Interviewer: The target is putative lectin L633 of Acanthamoeba polyphaga mimivirus, specifically its bulb-type lectin domain: EIVSNGDNVLQQQQSLINGDFAASIQLDGNLCISNTKNQSVLWCSNSAELGQAPYFLLLRSDGNMCIQDSHNNPTWCSGVIGGQSPWKATLQSDGDLCINDYLGQELWCATR

The starting nanobody, numbered sequentially like the target, is: EVQLVESGGGLVQPGGSLRLSCAASGFTLNPYGQIGWVRRAPGKGEELVARILIYNGITYYADSVKGRFTISADISKNTAYLQMNSLRVEDTAVYYCARVGPGGRGGRLFDIWGQGTLVTVSS

Predicted complex (target, then binder):
Amino acid sequence: EIVSNGDNVLQQQQSLINGDFAASIQLDGNLCISNTKNQSVLWCSNSAELGQAPYFLLLRSDGNMCIQDSHNNPTWCSGVIGGQSPWKATLQSDGDLCINDYLGQELWCATR
Amino acid sequence: EVQLVESGGGLVQPGGSLRLSCAASGFTLNPYGQIGWVRRAPGKGEELVARILIYNGITYYADSVKGRFTISADISKNTAYLQMNSLRVEDTAVYYCARVGPGGRGGRLFDIWGQGTLVTVSS
């Protein structure tokens, strides 16, 4: 998990892991969720080859989660608007990556 | 009734220019989304020509078109464009605009395609 007012960054070489699922930023800048047991890809942000490596995932203080390139340019964003600080991005046990606000309101999910 | 409609294709001489338009209807272009142009030449597969992240204008161009083509988007008109300069015979193709999906299940990049517009570059 990453949290907007704490550990708010997923670095290029790091992964969020829950059960058989992992979310990681690929070397080409694509954020993908995969099943580690069979290596199938559930979802990708479709941001591959935009910007310049290395990349990191930032959960911003406004709740918008973005992939940043080496020059700190956003190359993909979740588009979250609203909710109450702090926000949390969680890889769920079903393999979905979701953003919730302080009240637990689910504002965005990758696969829904 | 979600669709992308291309226009601006036609016949042009080598060295000429064309501007393609891609109007979205049934949905609004997402500022955090991407629009791309793909071309298909006779006897060849698809070639991704350009993509743009609408939010901040970050682009991707195929090596074959860098420096000659410019992709852009105008949110207020719900339209994307491809400015094609210094056209060559090799640029002859049907050009499709396409929306990059909000996230690709199974690895498909585009989820909405236009019908295509023909560009012919010939003397």

Designer: All structures and binding outcomes here are predicted from models of the interface, and none is measured.

Interviewer: What does R108N do in the binder's CDR3 loop?

Designer: The predicted effect of R108N is neutral. It trades a long, positively charged side chain for a short amide, but neither version can be placed reliably on the target, so there are no contacts to compare. The starting design remains the running best.

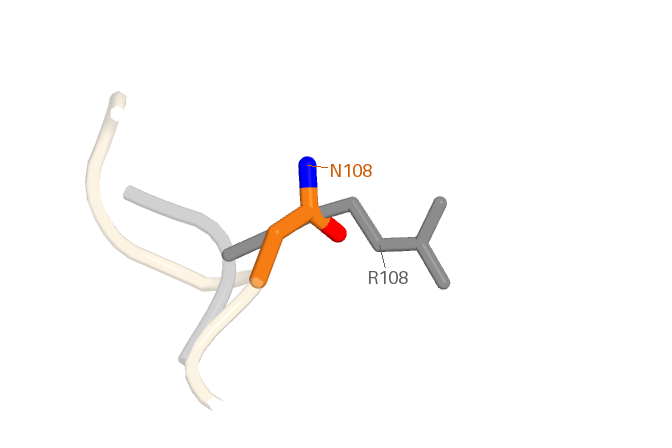
R108N is shown with no target residue near enough to draw; in close-ups the old side chain is gray, the new one orange and target residues blue. In every panel, a dashed line is a polar contact in that particular model; the text goes by what most predictions agree on, which may be fewer bonds.

Interviewer: And P102N, in the same loop?

Designer: P102N is predicted to improve binding, and this variant becomes the running best. The binder now has a well-defined position on the target. Its N102 lies against target W76, hydrogen-bonds to it through both backbone and side chain, and also bonds to the backbone of target C77. An amide can donate and accept hydrogen bonds where a proline side chain cannot, which may help anchor the loop, though the earlier model is too uncertain for a direct comparison.

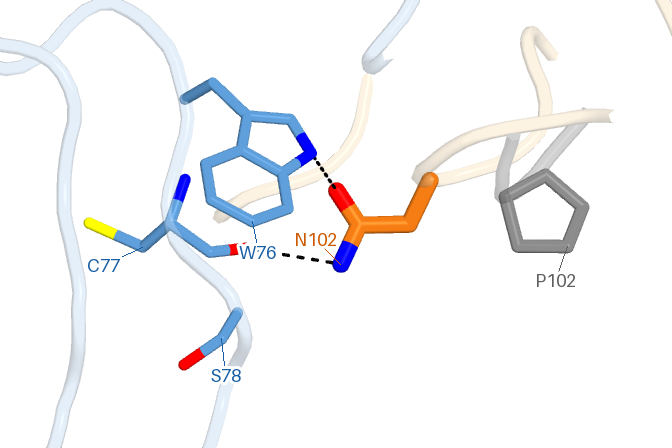
P102N is shown with target W76, C77 and S78.

Interviewer: How does G106P fare, further along CDR3?

Designer: G106P is computed to be favorable and is carried forward with P102N. The glycine only grazes target L42, whereas the proline rests against target V41. Its ring offers nonpolar surface to the valine and restricts the loop's backbone. Either could outweigh the loss of a hydrogen bond from binder R105 to the backbone of target T111.

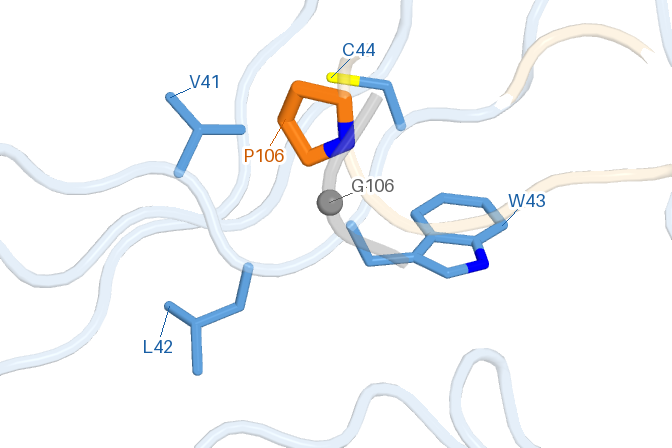
G106P is shown with target V41, L42, W43 and C44.

Interviewer: What if that position takes methionine, P106M?

Designer: P106M is predicted to destabilize the complex, so proline stays. Methionine keeps the contact with target V41 and also reaches C44, so the contacts alone do not explain the result. Since proline does better than both glycine and methionine, I infer that its rigidity matters more here than side-chain reach.

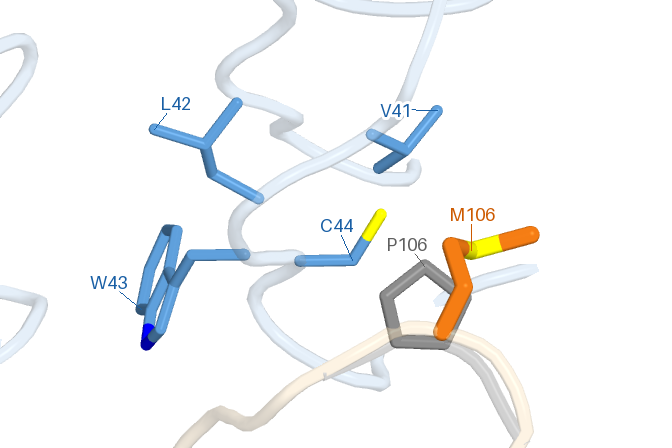
P106M is shown beside target V41, L42, W43 and C44.

Interviewer: Turning to CDR1, what happens with Q34I?

Designer: Q34I is predicted to impair binding severely and is not kept. In the running best, binder Q34 hydrogen-bonds to the backbone of target N46 and leans on target L50. With isoleucine, the binder's placement becomes uncertain. This branched hydrocarbon side chain cannot make the hydrogen bond, which suggests that the glutamine amide is an important anchor.

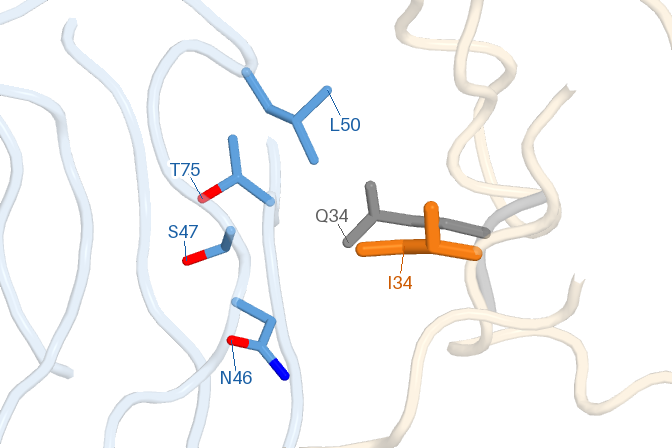
Q34I is shown with target N46, S47, L50 and T75.

Interviewer: What about G104W in CDR3?

Designer: The predicted effect of G104W is negative, and glycine stays. Binder G104 makes a backbone-to-backbone hydrogen bond with target C44. Tryptophan instead bonds to the backbone of target L42 and lies against L42, W43 and T111. Binder Y32 also gains a hydrogen bond to target N64 and a contact with G79.

However, binder N102 loses its side-chain bonds to target W76 and C77, and binder P106 leaves target V41. The large indole seems to find room at the expense of the loop's existing fit.

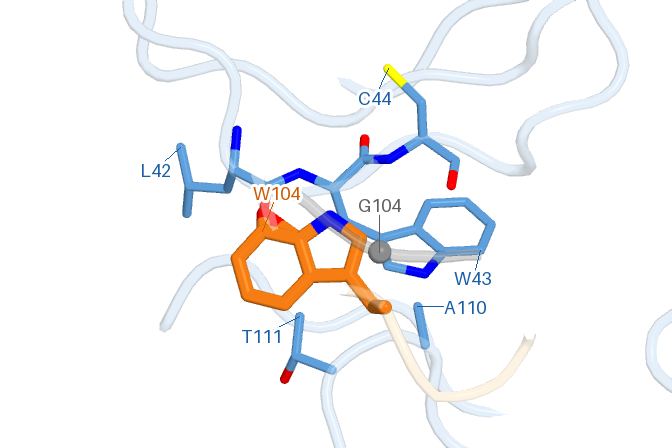
G104W is shown with target L42, W43, C44, A110 and T111.

Interviewer: How does I58H in CDR2 compare?

Designer: I58H is predicted to leave binding about the same, so the running best keeps isoleucine. I58 touches target L50 and N73, while histidine keeps L50 and hydrogen-bonds to the backbone of target E49.

Elsewhere, binder Y32 and L53 gain contacts with target P74 and L50, respectively, and binder N102 gains a bond to the backbone of target S78. In exchange, binder N56 loses its bond to the P74 backbone, and binder Y60 loses contact with E49. These gains and losses plausibly cancel.

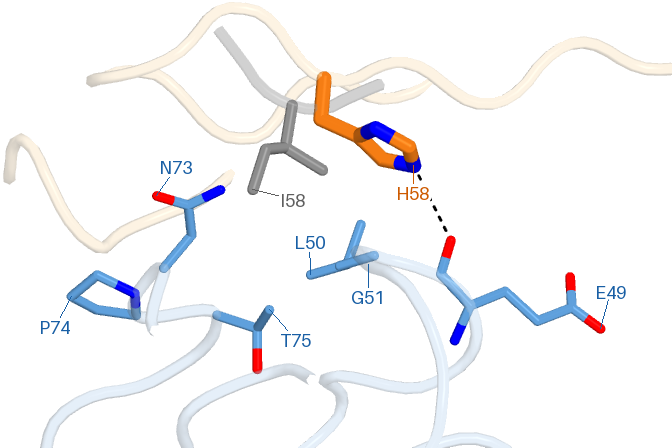
I58H is shown with target E49, L50, G51, N73, P74 and T75.

Interviewer: With P106 in place, what does the reversal N102P do?

Designer: N102P is computed to be roughly neutral here, and N102 is retained. The asparagine's packing against target W76 and its side-chain bonds to W76 and the C77 backbone disappear, while proline makes only a hydrogen bond from its backbone to W76. Binder Q34 also loses contact with target L50. The contacts do not explain why this costs so little. Perhaps P106 supports the loop enough to make the asparagine less necessary.

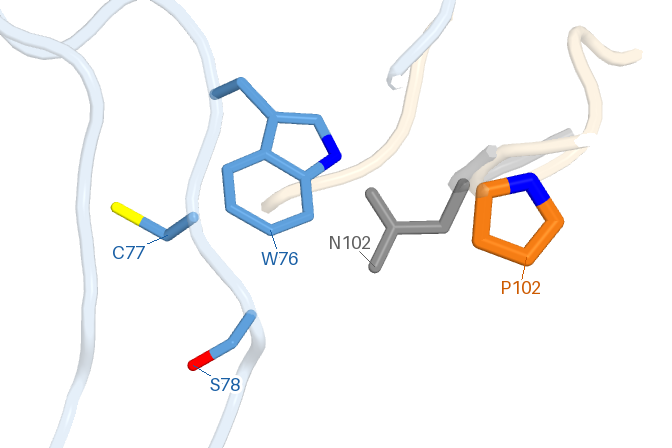
N102P is shown with target W76, C77 and S78.

Interviewer: And L109Q, toward the end of CDR3?

Designer: L109Q brings no appreciable change in predicted binding, so leucine stays. Both side chains sit against target N46, suggesting that this contact accepts a polar or a nonpolar partner. The surrounding shifts appear to balance: binder Y32 and L53 pick up target P74 and L50, while binder N56 loses its bond to the P74 backbone and binder Y60 parts from target E49.

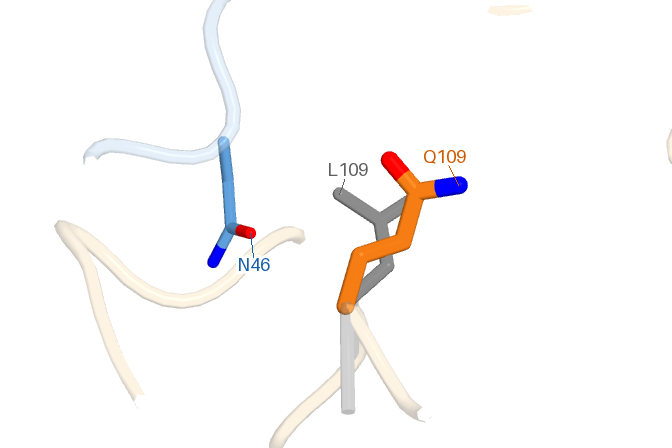
L109Q is shown beside target N46.

Interviewer: What comes of G103I?

Designer: G103I is computed to be strongly unfavorable and is set aside. Binder G103, in CDR3, only skims target W43, C44, S45 and N46, and the isoleucine variant has no dependable bound arrangement. Glycine may let the loop pass close to this stretch, or adopt a backbone shape that a branched residue resists. A lightly contacting residue does not necessarily have spare room around it.

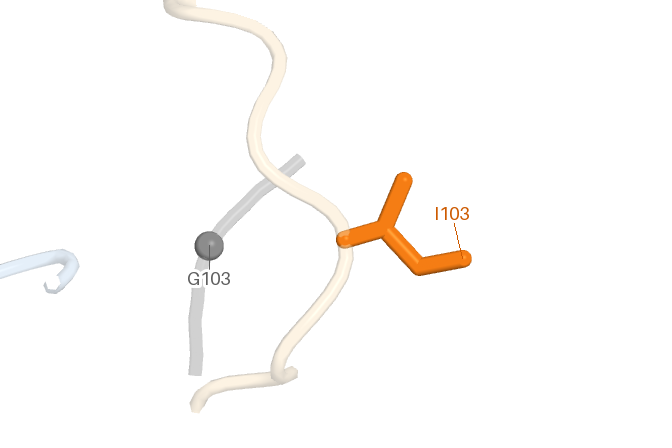
G103I is shown with the old binder laid onto the new pose and no target residue near enough to draw.

Interviewer: Back in CDR1, what does Q34L give?

Designer: Q34L is predicted to destabilize the complex greatly, so glutamine remains. Where Q34 bonds to the backbone of target N46 and touches L50, leucine leaves the binder without a trustworthy placement. Two differently branched hydrophobic residues now give the same result, strengthening the inference that this position needs its hydrogen-bonding group.

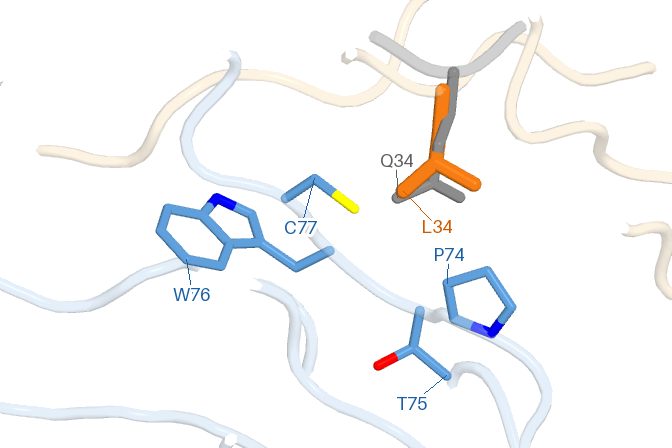
Q34L is shown with the old binder laid onto the new pose, alongside target P74, T75, W76 and C77.

Interviewer: What is the effect of G101R in CDR3?

Designer: The predicted effect of G101R is positive, making G101R+P102N+G106P the running best. Glycine and arginine both hydrogen-bond to target N46 through their backbone, and the new side chain shows no contact of its own. Nearby, binder G103 gains a backbone-to-backbone bond with target S45, while binder V100 loses contact with N46. The benefit may therefore come through the loop's shape, since there is no salt bridge to credit.

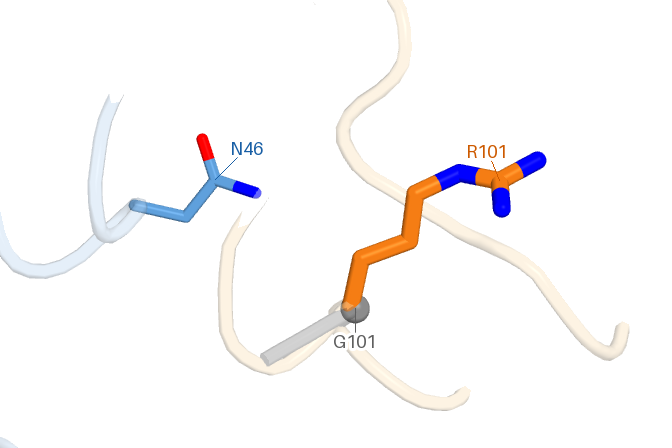
G101R is shown beside target N46.

Interviewer: And N102P, now that R101 is its neighbor?

Designer: This time N102P is predicted to impair binding, so asparagine stays. Proline again offers only a backbone hydrogen bond to target W76, in place of the asparagine's packing and side-chain bonds at W76 and C77. Now the bond between binder G103 and target S45 is lost too. That additional loss may explain why a substitution that is neutral beside G101 carries a cost beside R101.

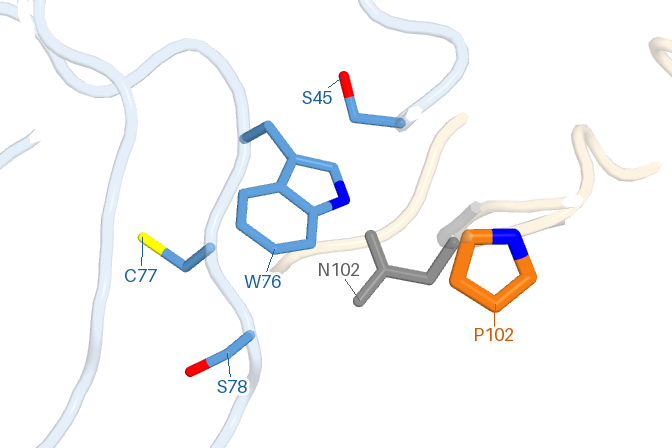
N102P is shown with target S45, W76, C77 and S78.

Interviewer: What does L53F do in CDR2?

Designer: L53F is predicted to stabilize the complex substantially and joins the running best. Leucine contacts only target T75, whereas phenylalanine spans P74, T75 and W76. Binder Y32 also gains a contact with target G79. The broad aromatic ring probably covers this patch more fully, reaching the same tryptophan that binder N102 engages.

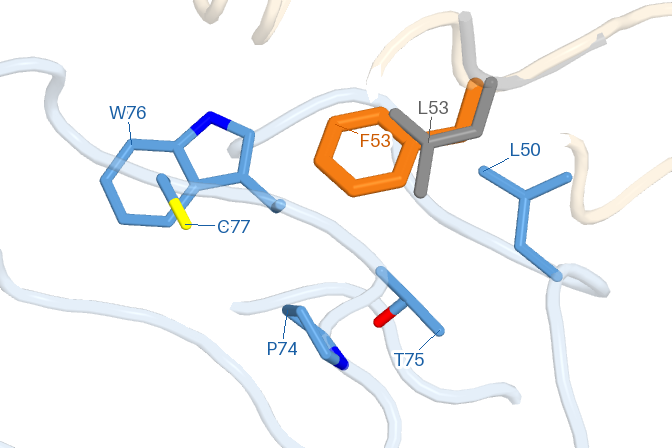
L53F is shown with target L50, P74, T75, W76 and C77.

Interviewer: Which variant is best overall?

Designer: It is L53F+G101R+P102N+G106P, which has a confidently modeled interface and is predicted to bind far better than the start. Its sequence is: EVQLVESGGGLVQPGGSLRLSCAASGFTLNPYGQIGWVRRAPGKGEELVARIFIYNGITYYADSVKGRFTISADISKNTAYLQMNSLRVEDTAVYYCARVRNGGRPGRLFDIWGQGTLVTVSS

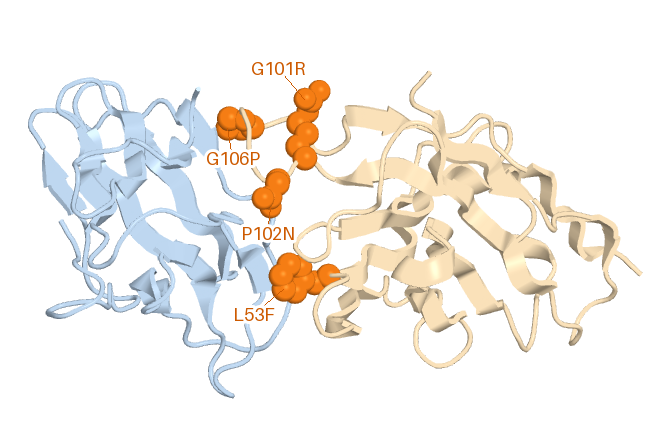
The whole final complex is shown with the target pale blue, the binder pale orange and the side chains that differ from the start as orange spheres.

Interviewer: So what does this target want from a binder?

Designer: The predictions favor a binder that engages two stretches of the target, often through their backbone. Along target P74 to C77, they favor an aromatic ring at binder position 53 and a small hydrogen-bonding amide at 102, whose value depends on the rest of the loop. Along target V41 to L50, they favor binder glutamine at 34, arginine over glycine at 101, glycines at 103 and 104, and a rigid proline at 106.

Binder Y32, R51, Y55, N56 and Y60 add hydrogen bonds and packing, though no variant tests them. Positions 58 and 109 each tolerate the more polar alternative tried.

The predictions argue against aliphatic replacements at 34, bulky side chains at 103 or 104, a flexible methionine at 106, and proline at 102 beside R101. Added bulk is favored where it appears to extend the fit while preserving the hydrogen bonds that hold the loops against the target.